# Nanobody mutations against a Bacillaceae HPr domain-containing protein

The site on this HPr domain-containing protein from Bacillaceae poses a problem of mixed chemistry. Its strands display isoleucines and tyrosines among charged side chains, and its loops add further polar and nonpolar groups. A binder has to cover the hydrophobic surface while leaving nearby charges paired or hydrated. All structures and binding effects described here are computed predictions, not experimental measurements.

Target sequence: MKEIMSANVIILNKFNMKKMLEIYQTAKQFKGSTYLYCRHRAVDAENLPKLVSFLLTLESGSMVKIIAEGEDVSKHLDGIQSICTSDISLMQKSKKHFLNTSETFQI

Starting nanobody: QVQLVESGGGLVQAGGSLRLSCAASGIGNLKTTMAWYRQDPGKQRALVARISTKGRTDYDDSVKGRFTISRDNAKNTVHLQMNSLKPEDTAVYYCNAFVLVLEESYWGQGTQVTVSS

Here is the predicted structure of the unmutated complex.
Amino acid sequence: MKEIMSANVIILNKFNMKKMLEIYQTAKQFKGSTYLYCRHRAVDAENLPKLVSFLLTLESGSMVKIIAEGEDVSKHLDGIQSICTSDISLMQKSKKHFLNTSETFQI
Amino acid sequence: QVQLVESGGGLVQAGGSLRLSCAASGIGNLKTTMAWYRQDPGKQRALVARISTKGRTDYDDSVKGRFTISRDNAKNTVHLQMNSLKPEDTAVYYCNAFVLVLEESYWGQGTQVTVSS
């Protein structure tokens, strides 16, 4: 089942390189895609140079939206939270979206 | 604002091929998962094929091996190559884009595919 879920976090502390690499490795092992958004900037967590650059430019108080597309997205986001527990606010997750369901026609 | 425009539908004989195209505007660099759905009279839209932000594909079992979904991220287009068409494939086909950061679906107006026996 393909799912989409986002989570909003507030950055409390700068990430060290070890945590940045752990986020990257978690995203690489995830069956899906992981994106981070801040303001108008976006990064694919599987692109290590761009991920590191993105994370290094975050200021304390920045709001980051983490978006996962794939399987078991809630568990995936929990894994990211566990890496960053001391550096972010508690993750506020969205409702899960299921891509395999029928949808009402939109105009 | 996001708009999707389908093209490429029409009338074709059984065994023939059609290529549906969907152009998305107003998306910019936003990441999307894109799909083709079909709608039969009196039914909800049913997934035909989906392509993820990174190009992973899923197909309804009835079209596996006959249909191929693809996307061109530079042009924000998605295509459905429909081969070995059957009368059962007759339906209105809709393009769908789910824009990840917005967590919203957008739909085209649909394109009719009619397969004559």

Numbering is sequential along each chain and follows no antibody scheme. At the start, the binder's CDR3 covers target Ile4, Tyr35, Tyr37 and Ile67. CDR1 and CDR2 meet target Tyr35 and Glu69, while framework residues reach the target's C-terminal loop.

## Trial 1: R50L, F98Y and S105R

Together, R50L in CDR2 and F98Y and S105R in CDR3 leave predicted affinity about the same. Binder Leu50 still touches target Lys2 and Leu99 but lacks arginine's hydrogen bonds to Asn100 and the Leu99 backbone. Binder Tyr98 loses contact with target Leu99. Binder Arg105 meets target Phe105 and hydrogen-bonds to His97, while binder Glu103 loses its bond to that histidine. Gains and losses may cancel, and the starting design stays.

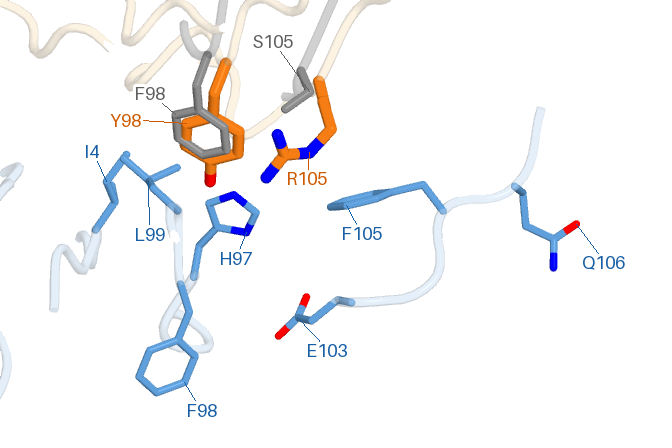
F98Y and S105R, with old side chains in gray, new ones in orange, and target residues including Ile4, His97, Leu99 and Phe105 in blue. Here and below, any dashes link polar atoms that lie close in one sampled model; the text goes by what most predictions agree on, which may be fewer bonds.

## Trial 2: Y106I

Y106I in CDR3 comes out roughly level in the prediction. Neither side chain makes a lasting target contact, which probably explains the indifference. Binder Tyr106 stays.

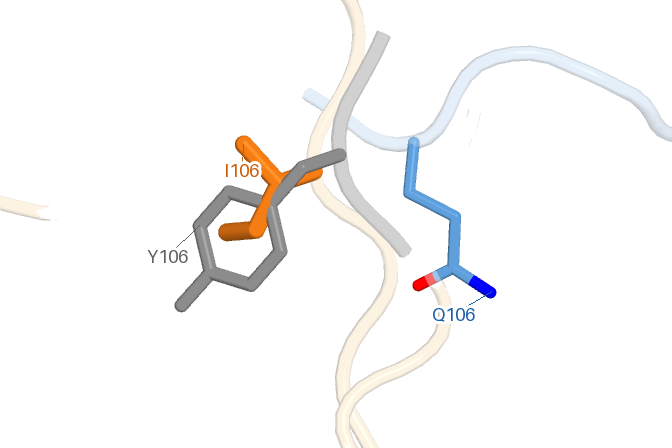
Y106I with target Gln106.

## Trial 3: L100W

With L100W in CDR3, predicted affinity decreases sharply. Binder Leu100 rests against Ile4, Tyr35 and Ile67 on the target's strands, whereas the tryptophan variant cannot be placed reliably. The indole may be too bulky for this hydrophobic patch, and leucine remains.

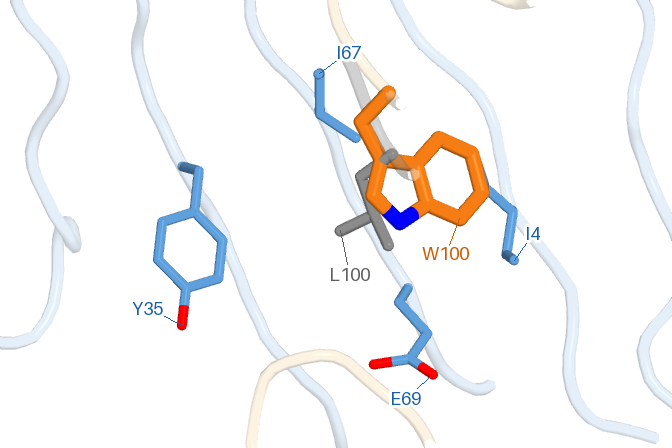
L100W with target Ile4, Tyr35, Ile67 and Glu69.

## Trial 4: S52Y

S52Y in CDR2 comes out far ahead in the prediction. Serine only grazes target Glu69, but tyrosine lies against target Lys2, Glu69 and Leu99 and hydrogen-bonds to Asn100. A ring with a polar tip plausibly suits this mixed surface by burying carbon atoms while still offering a bonding partner. This becomes the best design so far.

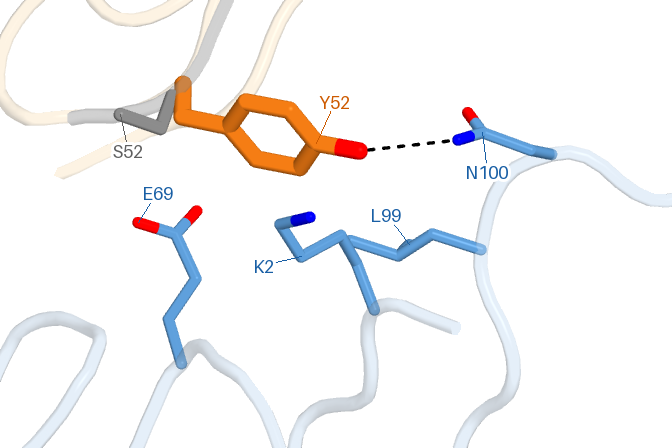
S52Y with target Lys2, Glu69, Leu99 and Asn100.

## Trial 5: Y52K

Predicted affinity decreases steeply with Y52K. In place of tyrosine's bridge from target Glu69 to the loop at Leu99 and Asn100, there is no dependable binding arrangement. A flexible positive side chain apparently cannot replace the ring, even near a glutamate.

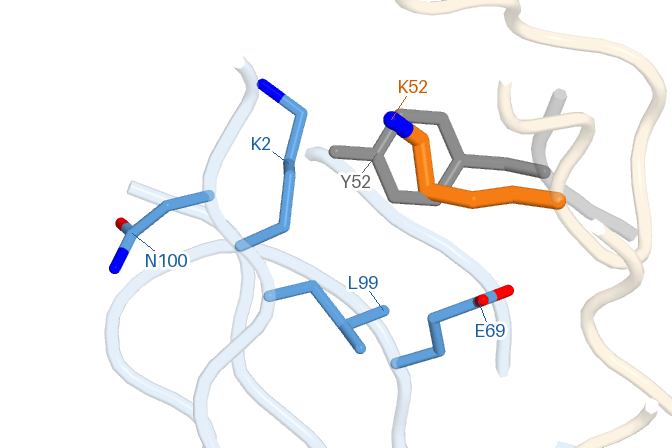
Y52K with target Lys2, Glu69, Leu99 and Asn100.

## Trial 6: R50H

R50H falls far behind the best design so far in the prediction. Histidine keeps contact with target Leu99 and bonds to its backbone, but loses arginine's hydrogen bond to target Asn100. Bonds from binder Arg45 to target Glu103 and from binder Thr53 to target Ser33 also disappear, suggesting a wider disturbance. Arginine stays.

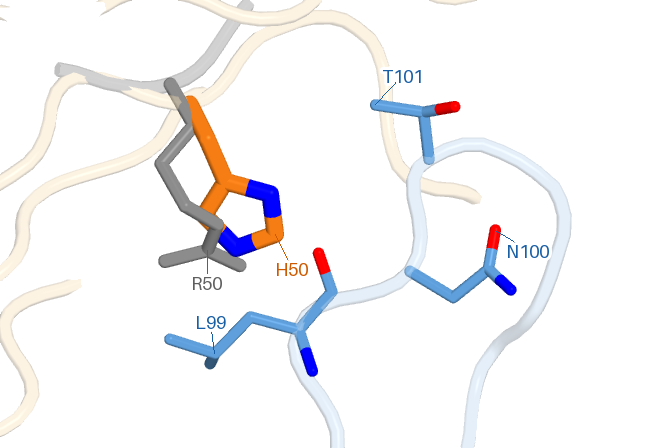
R50H with target Leu99, Asn100 and Thr101.

## Trial 7: L100V

L100V brings a large decrease in predicted affinity. The variant has no reliable placement, perhaps because the shorter, beta-branched valine cannot span target Ile4, Tyr35 and Ile67 as leucine does. Together with L100W, this suggests that shape matters as well as hydrophobicity.

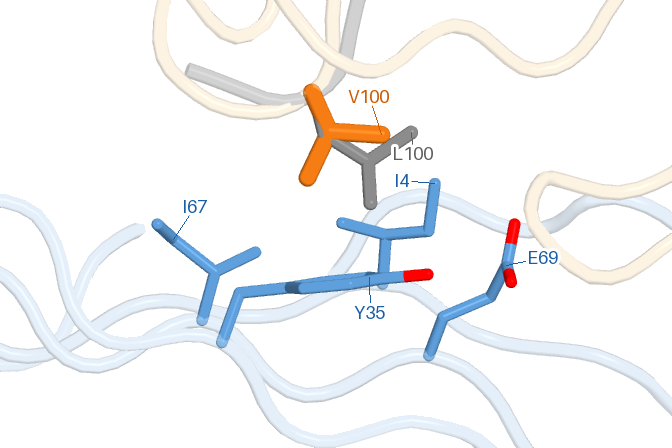
L100V with target Ile4, Tyr35, Ile67 and Glu69.

## Trial 8: Y52R

The Y52R variant comes out far behind in the prediction. As with lysine, no convincing complex emerges. Arginine can donate hydrogen bonds, so the likelier missing ingredient is the ring's fit against target Lys2, Glu69 and Leu99. Repulsion from that lysine may also contribute.

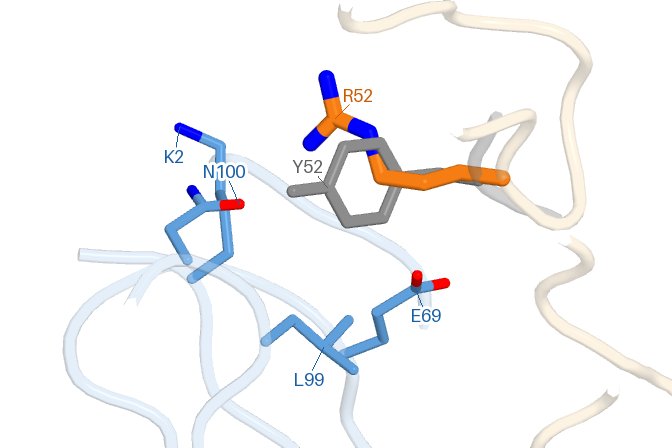
Y52R with target Lys2, Glu69, Leu99 and Asn100.

## Trial 9: G28R

G28R in CDR1 increases predicted affinity. Neither residue touches the target consistently, and the only new contact is between binder framework Gln44 and target Ser102, so the contacts do not readily explain the gain. Arg28 joins Tyr52 in the best design so far.

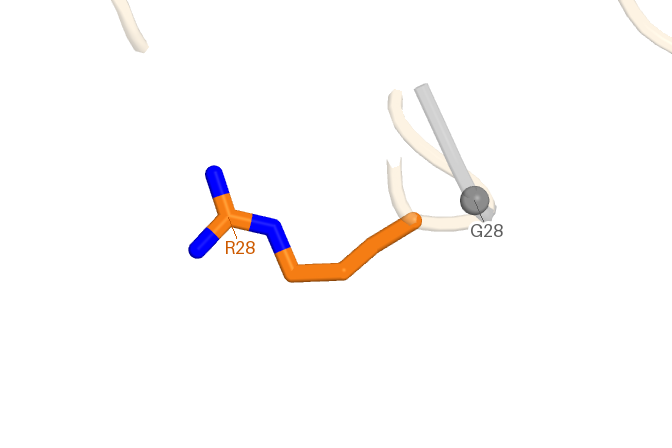
G28R, with no target residue near enough to draw.

## Trial 10: R50I

With R50I, predicted affinity decreases greatly. Isoleucine still touches target Leu99, but binder positions 50 and 52 both lose their hydrogen bonds to target Asn100. The salt bridge from binder Asp58 to target Lys2 also goes, although binder Thr33 gains a bond to target Glu69. Arginine may support a polar network in this design, and it is retained. The level result with R50L came with two other mutations and before S52Y, so the need may depend on context.

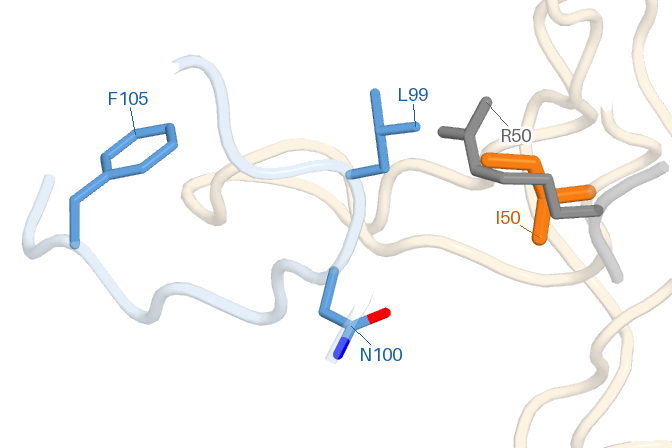
R50I with target Leu99, Asn100 and Phe105.

## Trial 11: L30Y

L30Y in CDR1 comes out behind in the prediction. Leucine has no persistent target contact, and tyrosine merely brushes target Tyr37 while binder Asp58 loses its salt bridge to target Lys2. The ring seems to gain too little to offset that loss.

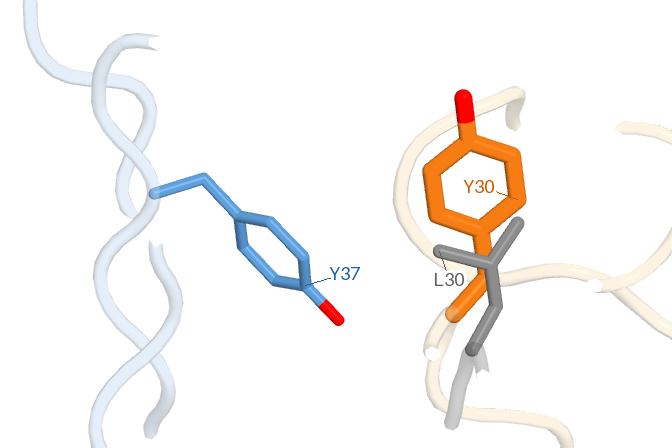
L30Y with target Tyr37.

## Trial 12: F98W

F98W sharply decreases predicted affinity. Both rings sit against target Ile4 and His97, but contacts change elsewhere. Binder Val101 trades its backbone hydrogen bond to target Lys65 for simple contact, and framework contacts with target Asn100 and Ser102 vanish, though binder Thr33 gains a bond to target Glu69. The larger ring may displace its surroundings. Phenylalanine stays.

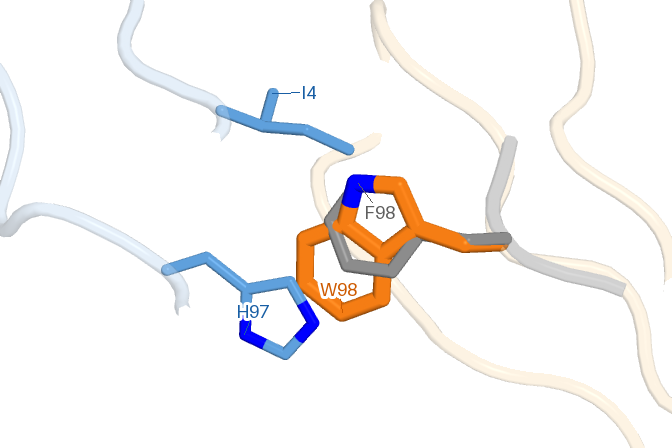
F98W with target Ile4 and His97.

## Trial 13: T53S

Predicted affinity decreases with T53S in CDR2. Serine preserves the hydrogen bonds to target Tyr35 and Glu69 but, lacking threonine's methyl group, no longer nestles against Glu69. Binder Arg50 and Asp58 also lose their polar links to target Asn100 and Lys2, respectively. The methyl may help seat CDR2 in this design, which keeps threonine.

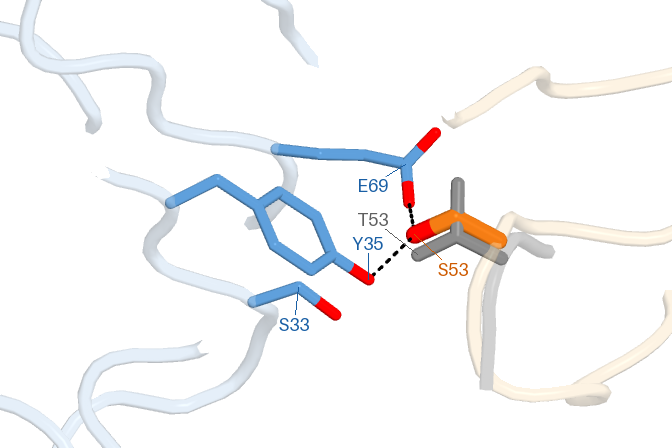
T53S with target Ser33, Tyr35 and Glu69.

## Trial 14: L30W, K31P and T53S

Combined, L30W, K31P and T53S come out ahead in the prediction. Unlike leucine, binder Trp30 reaches target Tyr37 and His40 and hydrogen-bonds to the His40 backbone. Binder Pro31 preserves lysine's contact with target Tyr35, and binder Ser53 keeps threonine's hydrogen bonds. The nanobody shifts, bringing its Arg28 against target His40 and giving up the salt bridge to target Lys2.

Because T53S alone is unfavorable, the gain plausibly involves the indole's reach or a stiffer CDR1, but no mutation can be credited separately. All three enter the best design so far.

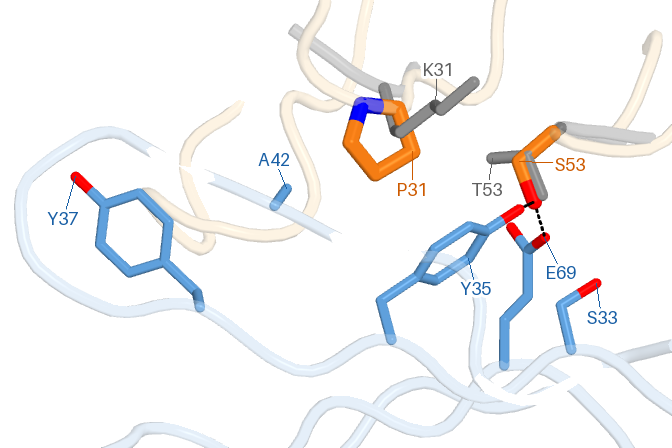
T53S and K31P with target Ser33, Tyr35, Tyr37, Ala42 and Glu69.

## Trial 15: V101N

V101N in CDR3 decreases predicted affinity. Asparagine keeps the contact with target Tyr37 and the backbone bond to Lys65, but loses valine's contact with target Ile67. A polar amide is probably a poorer match for that hydrocarbon surface.

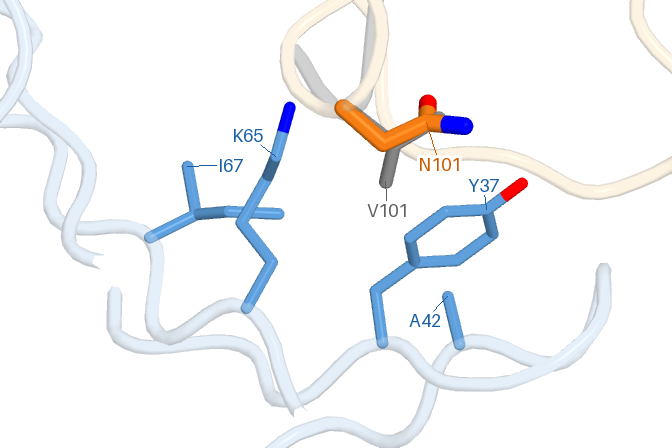
V101N with target Tyr37, Ala42, Lys65 and Ile67.

## Trial 16: Y52W, K54Y and L100D

The variant carrying Y52W, K54Y and L100D lands far behind in the prediction, with no trustworthy bound structure. K54Y removes the charge that pairs with target Asp44 and Glu46. L100D puts a carboxylate where leucine meets the target's hydrophobic patch and Glu69. Either could be costly, but their effects cannot be separated from each other or from Y52W.

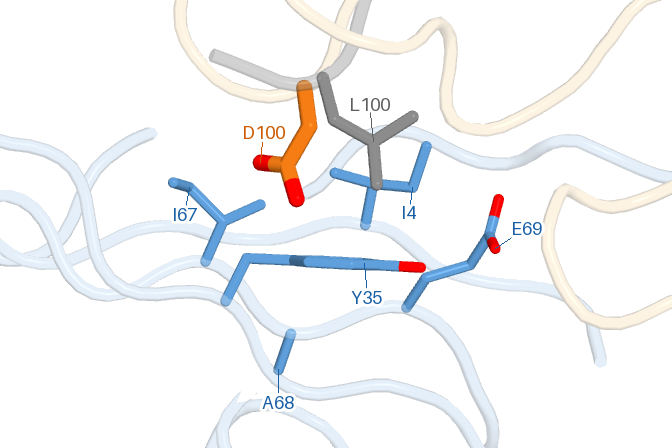
L100D, laid onto the earlier design's pose, with target Ile4, Tyr35, Ile67 and Glu69.

## Trial 17: R28S, W30L and Y52W

Predicted affinity decreases when R28S, W30L and Y52W are combined. Binder Trp52 keeps tyrosine's contacts with target Glu69 and Leu99 and adds Lys2 and Ile4. However, binder Ser28 and Leu30 both lose target His40, and the leucine only skims target Tyr37. The CDR1 losses may outweigh the added surface, although Y52W is not tested alone. None is kept.

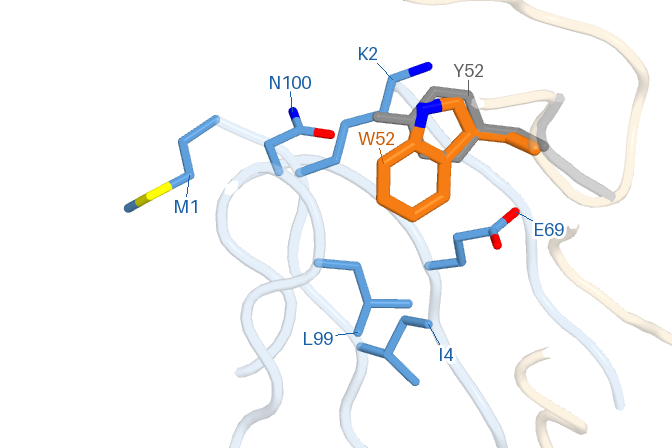
Y52W with target Lys2, Ile4, Glu69, Leu99 and Asn100.

## Trial 18: V101F

V101F comes out far behind in the prediction. Phenylalanine retains valine's contacts and adds target Tyr35 and Ala42, yet binder Arg28 and Trp30 lose their hold on target His40. The ring may crowd CDR1 away, so that local gains come at a greater cost nearby.

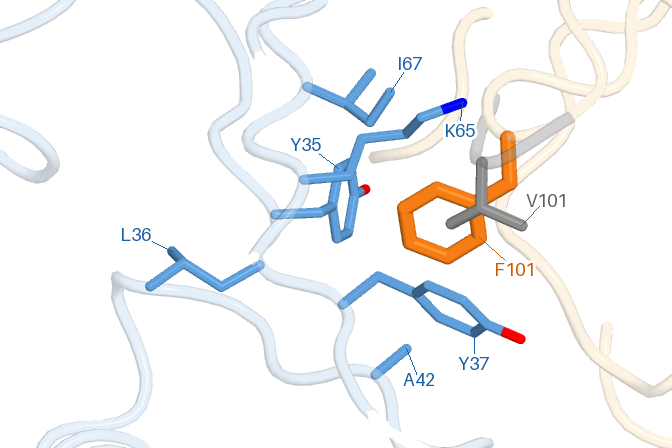
V101F with target Tyr35, Tyr37, Ala42, Lys65 and Ile67.

## The final design: G28R, L30W, K31P, S52Y and T53S

The best design overall comes from trial 14. It is far ahead of the starting nanobody in the prediction, and its interface is modelled with confidence.

Final nanobody: QVQLVESGGGLVQAGGSLRLSCAASGIRNWPTTMAWYRQDPGKQRALVARIYSKGRTDYDDSVKGRFTISRDNAKNTVHLQMNSLKPEDTAVYYCNAFVLVLEESYWGQGTQVTVSS

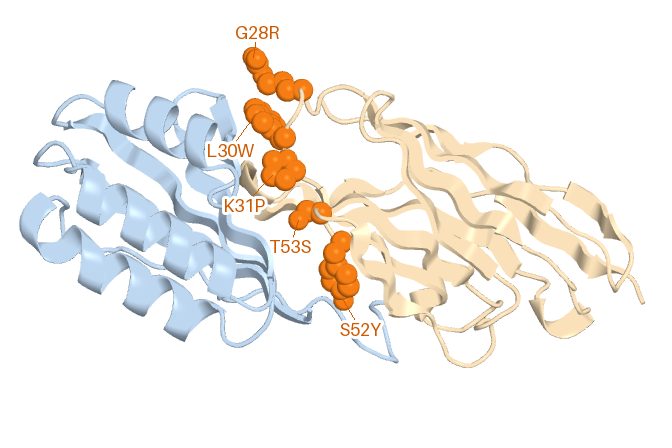
The final complex, with the target in pale blue, the binder in pale orange and side chains that differ from the start as orange spheres.

## What this target wants from a binder

The predictions favor closely fitted hydrophobic side chains in CDR3: binder Phe98 against target Ile4 and His97, binder Leu100 over target Ile4, Tyr35 and Ile67, and binder Val101 beside target Tyr37 and Ile67. In CDR2 they favor Tyr52, the clearest single gain, against target Glu69 and Leu99. In CDR1 they favor Arg28, along with Trp30 and Pro31 as introduced together with Ser53, extending the interface to target His40.

The modelled polar contacts use a hydroxyl at binder position 53 for target Tyr35 and Glu69, binder Lys54 for target Asp44 and Glu46, and binder Glu103 for target Lys65. Arginine is favored over histidine or isoleucine at binder position 50, although it is not among the final design's steady contacts.

The predictions argue against resizing binder Leu100, enlarging Phe98 to tryptophan, placing asparagine or phenylalanine at 101, or replacing Tyr52 with a flexible cation. Extra local contacts appear to help only when the rest of the interface can accommodate them.